# An antibody Fv against an iron-only hydrogenase system regulator

The target is a bacterial protein annotated as an iron-only hydrogenase system regulator, and the sequence used here may represent one domain of it.

Target sequence: MNRRIGVIGIVIEEPRLVSEKVNAIISQHGDIVLGRMGIPRPEYQVGVVSLIIEGTTDEIGSLTGRLGNIPGVTVKSALTTKTLQKEQDHD

The site centers on the helical stretch from I26 to I32, which leads into a strand running from L34 to G38. E54 lies on another strand, and E59 and R66 on a second helix. The binder is an antibody Fv, numbered sequentially along each chain. Its residues are marked VH or VL, and unmarked residues belong to the target.

Starting design: VH: QVQLLESGGGLVQPGRSLRLSCAASGFTLDDYNMHWVRQPPGKGLEWVSGSRAFTGRRVYADSVKGRFTISRDSAKNSLHLQMNSLRVEDTALYYCAKFELRLLGGFGVGRSLDIWGQGTMVTVSS VL: AIRMTQSPSSLSASVGDRVTITCRASQSVLNFLNWYQQKPGKAPNLLIYAASRLQSGVPSRFSGSGSGTDFTLTISSLQPEDFATYYCQQARSYPYTFGGGTKVEIK

All structures and changes in binding described here come from calculation, not experiment. Each round alters the incumbent, the best design so far, and is compared with it.

## The surface around G30, D31 and E59

Round 1 combines VH F99G with VL R92K and is predicted to weaken binding greatly. In the incumbent, VH F99 in CDR-H3 rests against G30, and VL R92 in CDR-L3 forms a salt bridge with E54. Glycine removes the ring, while lysine keeps the charge with less reach. The variant cannot be placed reliably on the target, and either change could be responsible.

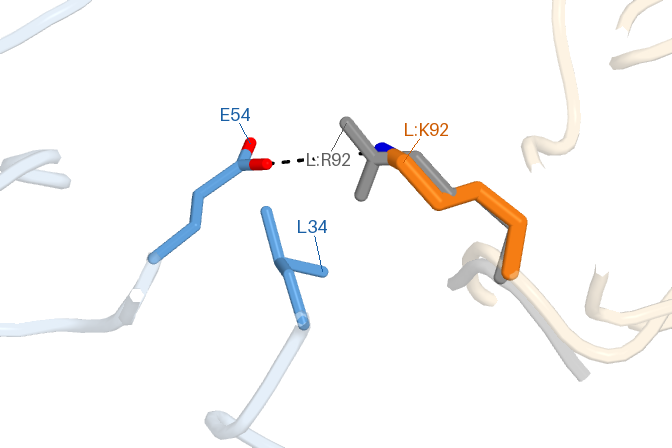
VL R92K beside target L34 and E54, with the old side chain in gray, the new one in orange and target residues in blue. Throughout, dashed lines are the polar contacts of just the one model drawn; the text goes by what most predictions agree on, which may be fewer bonds.

In round 2, VH N33R/F54Q, the modelled interface deteriorates sharply. VH N33 in CDR-H1 hydrogen-bonds to the Q28 backbone, whereas arginine lies against Q28 and D31 and pairs with the D31 carboxylate. In CDR-H2, VH F54 covers Q28 and R66, but glutamine only grazes R66. The new salt bridge, even with extra packing by VH F107, apparently cannot offset the lost ring and backbone bond.

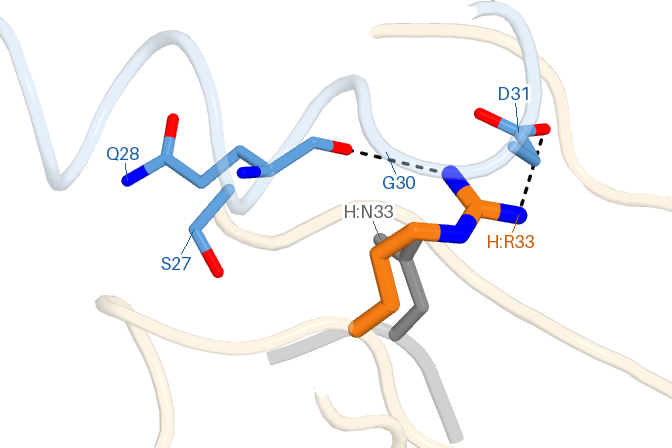
VH N33R with target S27, Q28, G30 and D31.

Round 3, VH L101H/VL Y94N, ranks lower. Leucine at this CDR-H3 position touches I26, S27 and G30, and the more polar histidine loses I26. VL Y94 in CDR-L3 both packs against D31 and hydrogen-bonds to it, while the shorter asparagine hardly reaches it. Both losses plausibly contribute.

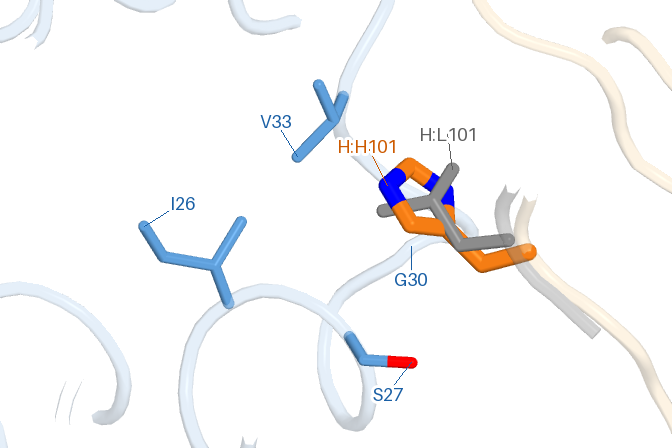
VH L101H with target I26, S27, G30 and V33.

VH R52Y, alone in round 4, is strongly disfavored by the calculation. The CDR-H2 arginine forms salt bridges with D31 and E59, and with tyrosine no dependable complex emerges. A bulky, rigid ring may fit poorly between these acidic side chains.

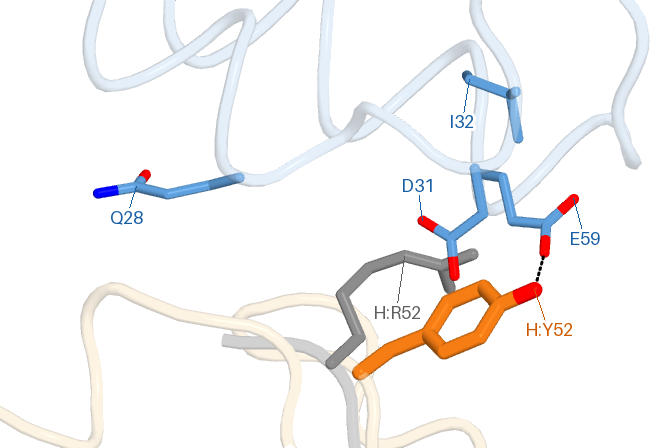
VH R52Y with target Q28, D31, I32 and E59.

Round 5 pairs VH R57Q with VL F32Y and is predicted to diminish binding severely. VH R57 in CDR-H2 packs against E59 and forms a salt bridge with it, despite sitting near the like charge of R3. VL F32 in CDR-L1 lies on L34. The changes remove a positive charge and add a hydroxyl to a nonpolar contact, but the resulting model is too uncertain to show which matters.

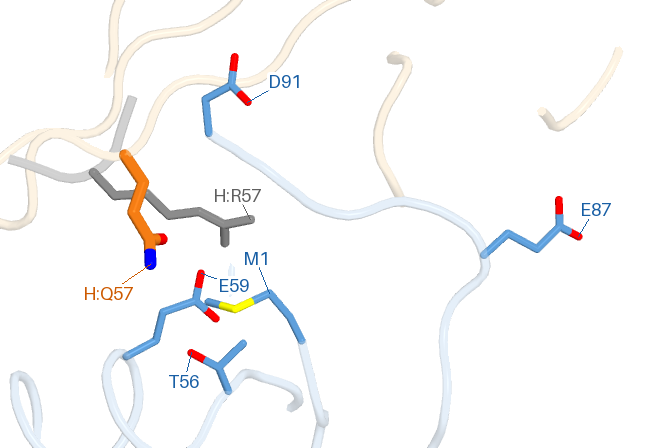
VH R57Q with target M1, T56, E59, E87 and D91.

## CDR-H3 and its neighbors along the helix and strand

With VH E100V/L103F in round 6, the modelled interface improves, and this design becomes the incumbent. VH L103 touches only R36, whereas phenylalanine also reaches N23 and I26, spanning strand and helix. VH position 100 has no stable target contact as glutamate or valine. The broader packing is the visible explanation, although valine could help indirectly through loop shape or charge.

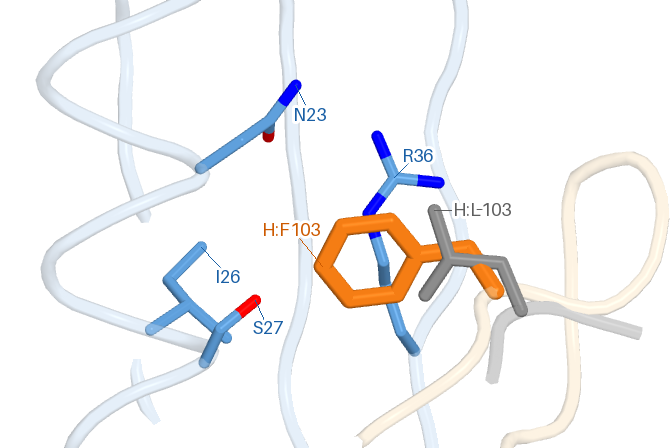
VH L103F with target N23, I26, S27 and R36.

Round 7, VH N33Y/L101Q, ranks far lower. In the new incumbent, VH N33 only skims S27, Q28, G30 and D31, while VH L101 nestles against I26, S27, G30 and V33. The variant has no well-defined binding position. Tyrosine may crowd the helix, and glutamine brings an amide to a largely nonpolar patch.

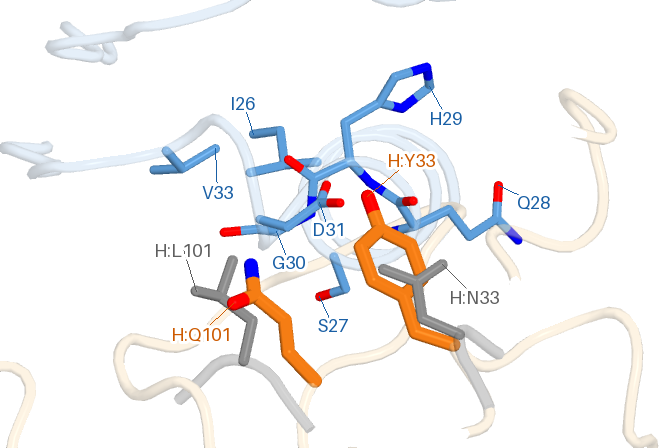
VH L101Q and VH N33Y overlaid on the incumbent's pose, with target I26, S27, Q28, H29, G30, D31 and V33.

Round 8 makes the single change VH V59A and leaves predicted binding essentially unchanged. This CDR-H2 valine has no persistent target contact, and alanine merely brushes H90. VH F54 picks up a contact with H29 without evident benefit. The position appears peripheral, and the incumbent keeps valine.

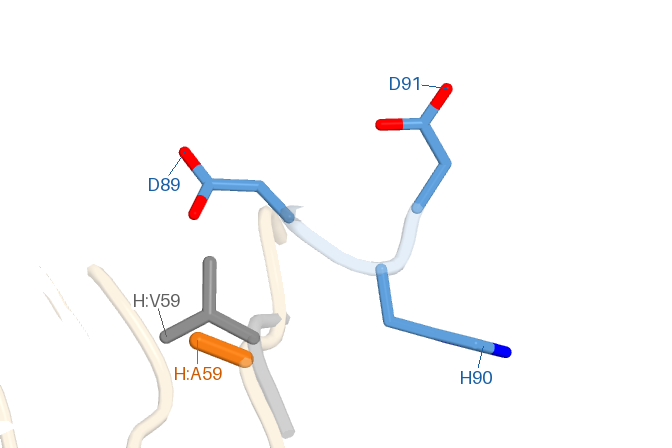
VH V59A with target D89, H90 and D91.

The calculation heavily disfavors round 9, VL F32P/Y94L. The changes remove the ring lying on L34 and the tyrosine bonded to D31, and no credible complex remains. Leucine cannot replace a hydroxyl's hydrogen bond, and proline may also distort CDR-L1.

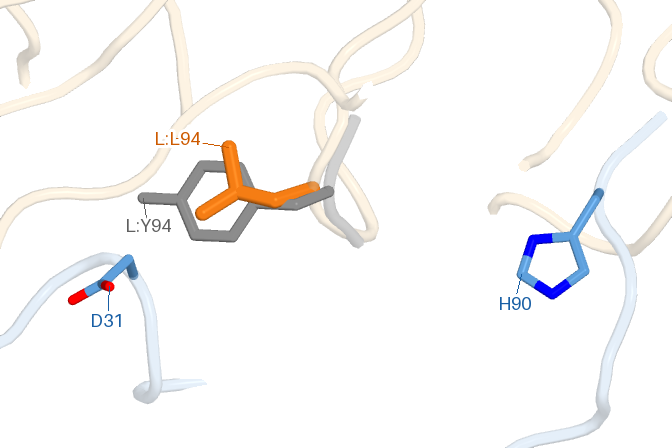
VL Y94L with target D31 and H90.

Round 10, VH F99N/R111K, is expected to weaken binding drastically. VH F99 covers G30 and D31, while VH R111 in CDR-H3 packs on D31 and hydrogen-bonds to the backbone of G30, D31 and V33. The variant's placement is unreliable. Lysine probably cannot reproduce the spread of donors on a guanidinium group, though losing the phenylalanine ring is an equally available explanation.

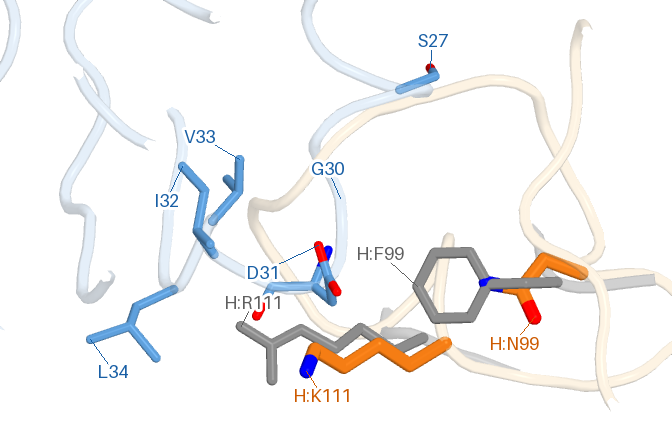
VH R111K and VH F99N overlaid on the incumbent's pose, with target S27, G30, D31, I32, V33 and L34.

## The acidic flank and the strand edge

In round 11, VH R57N/VL F32Y, the modelled interface deteriorates greatly. Asparagine stays against E59 but trades the salt bridge for a neutral hydrogen bond. Tyrosine stays on L34 and adds a bond to its backbone. These contacts look reasonable and do not fully explain so large a drop. Rounds 5 and 11 both remove VH R57 and introduce VL Y32, so the two effects remain inseparable.

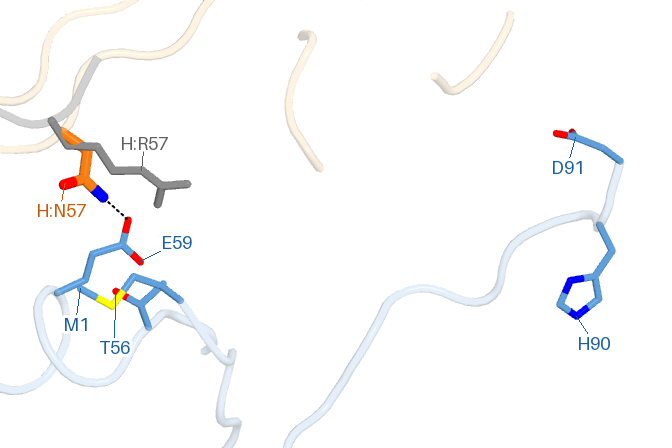
VH R57N with target M1, T56, E59, H90 and D91.

Round 12 introduces VH R58K/VL Y94G and is predicted to diminish binding. VH R58 in CDR-H2 has only a glancing contact with D91, which lysine gives up. Glycine forfeits both the packing and the hydrogen bond of VL Y94 at D31. Although VH N33 gains a bond to D31 and VH D31 settles against Q28, the missing tyrosine is the likelier cause.

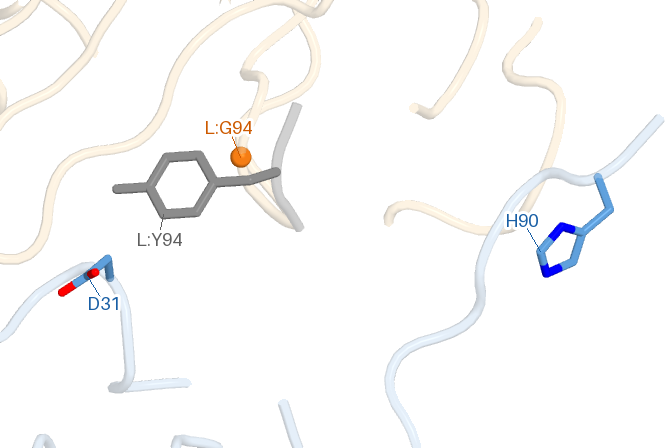
VL Y94G with target D31 and H90.

VH L101N/V109Y ranks far lower in round 13. VH L101 occupies the patch around I26 and V33, and VH V109, also in CDR-H3, fits against V33, L34 and G35. The calculation finds no convincing arrangement for the variant. Asparagine may be too polar for the first site, and tyrosine too large for the second.

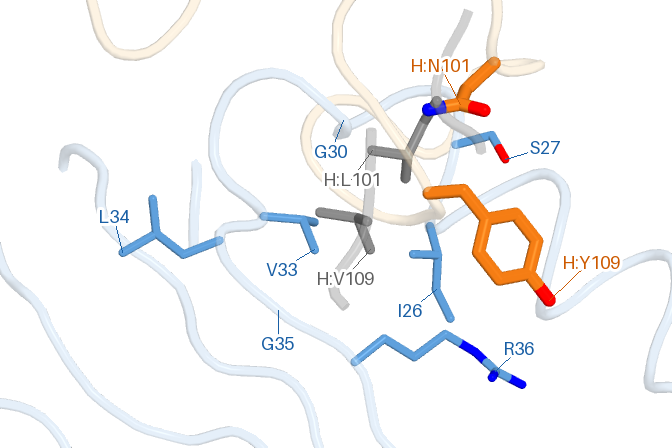
VH L101N and VH V109Y overlaid on the incumbent's pose, with target I26, S27, G30, V33, L34, G35 and R36.

Round 14, VH R58T/F107N, ranks about level with the incumbent and is not carried forward. Threonine drops the marginal D91 contact. Asparagine at VH position 107 in CDR-H3 loses the packing on M37 but retains the main-chain hydrogen bond with R36. This suggests that the backbone matters more here than the ring.

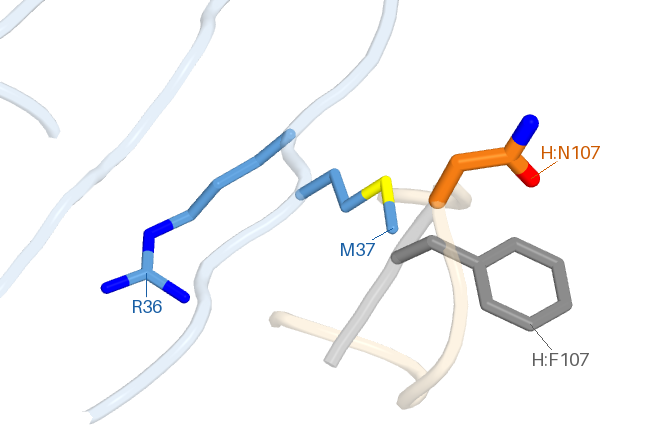
VH F107N with target R36 and M37.

Round 15, VH R52K/VL Y94H, is disfavored by the calculation. Lysine preserves the salt bridges to D31 and E59, with its packing shifted from E59 to D31. Histidine only skirts D31 and D89, without the tyrosine's hydrogen bond. New contacts from VH F54 to H29, VH T55 to E59 and VH R57 to D89 do not compensate. Every variant lacking VL Y94 ranks lower, though each also carries another change.

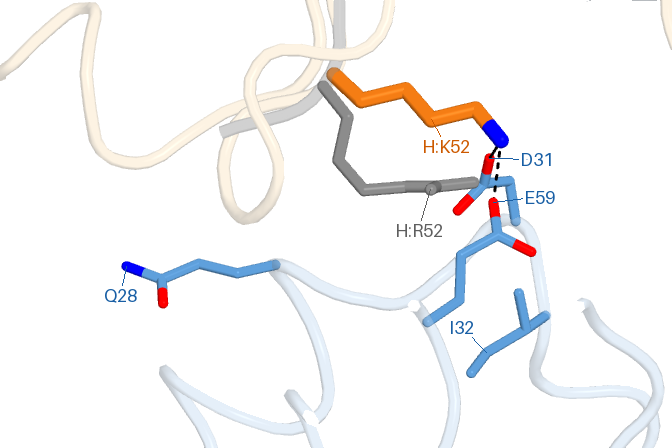
VH R52K with target Q28, D31, I32 and E59.

In round 16, VH R52N alone is predicted to strengthen binding and gives the new incumbent. Asparagine replaces the salt bridges with hydrogen bonds to D31 and the Q28 backbone. The VH F54 backbone now bonds to S62 and R66, and VH T55 packs on E59 in place of VH R57. A compact polar residue seems to let CDR-H2 seat better against the helices, which the larger tyrosine and lysine may not allow.

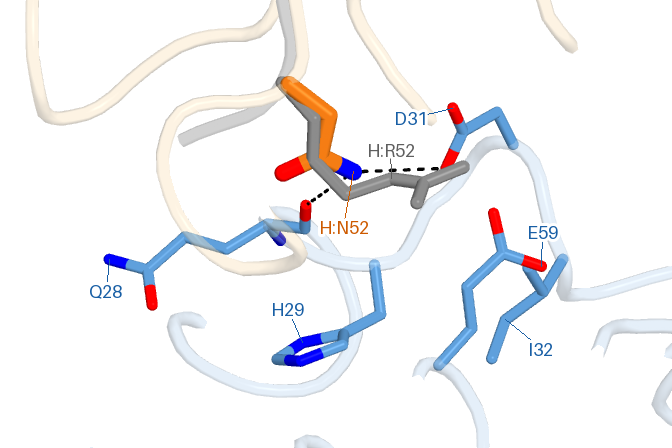
VH R52N with target Q28, H29, D31, I32 and E59.

Round 17, VH R102H/G106R in CDR-H3, is predicted to boost binding, and both changes are kept. VH position 102 holds no lasting target contact before or after. VH G106 only grazes R36 and M37, whereas arginine forms a main-chain hydrogen bond with G38, and the VH G105 backbone gains one to R36. The gain may reflect a loop better aligned with the strand, since no contact involves the new charge, but neither change is tested alone.

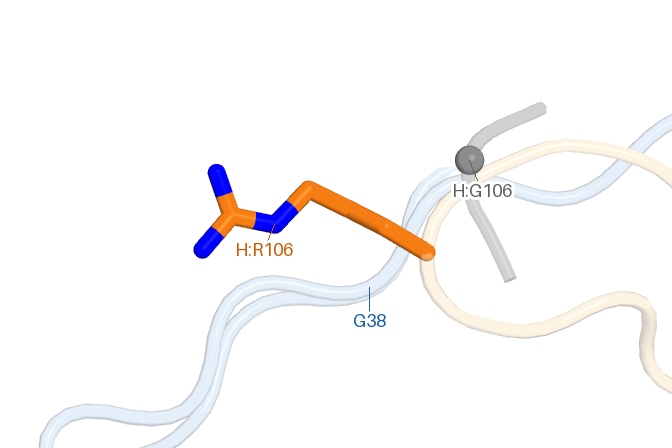
VH G106R with target G38.

## The complete interface

The best design is that of round 17. It carries VH R52N/E100V/R102H/L103F/G106R with VL unchanged, ranks far higher than the start, and has a confidently modelled interface.

Final design: VH: QVQLLESGGGLVQPGRSLRLSCAASGFTLDDYNMHWVRQPPGKGLEWVSGSNAFTGRRVYADSVKGRFTISRDSAKNSLHLQMNSLRVEDTALYYCAKFVLHFLGRFGVGRSLDIWGQGTMVTVSS VL: AIRMTQSPSSLSASVGDRVTITCRASQSVLNFLNWYQQKPGKAPNLLIYAASRLQSGVPSRFSGSGSGTDFTLTISSLQPEDFATYYCQQARSYPYTFGGGTKVEIK

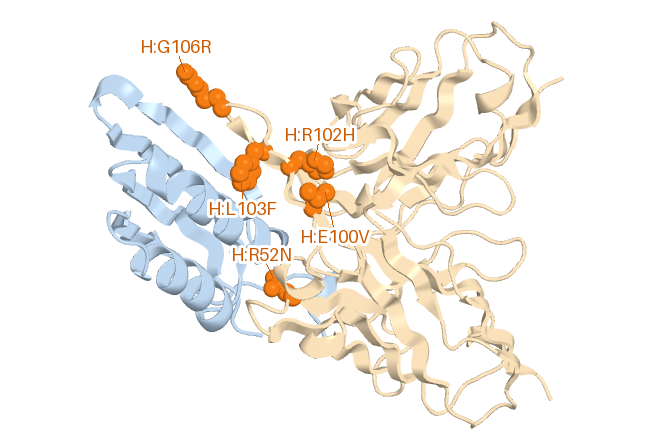
The final complex, with the target in pale blue, the binder in pale orange and side chains that differ from the start as orange spheres.

The predictions favor nonpolar packing on the helix and adjoining strand. Aromatic rings suit VH F99 over G30, VH F54 against Q28 and R66, VH F103 across N23, I26 and R36, and VL F32 on L34. Aliphatic side chains suit VH L101 and VH V109 around V33. Farther along the strand, R36 and G38 are engaged through CDR-H3 backbone hydrogen bonds, and the VH F107 ring appears dispensable.

Around D31, the calculation favors well-placed hydrogen-bond donors: a compact asparagine at VH position 52, VH R111 toward the target backbone, and VL Y94. It also favors keeping VH R57 opposite E59 and VL R92 opposite E54, while VH positions 58 and 59 seem tolerant. Apart from VH position 52, these side-chain preferences at the core come from paired changes and remain inferences.

The predictions argue against polar or truncated replacements at the central packing positions, against bulky residues at VH positions 33, 52 and 109, and against assuming that an extra salt bridge makes a better interface.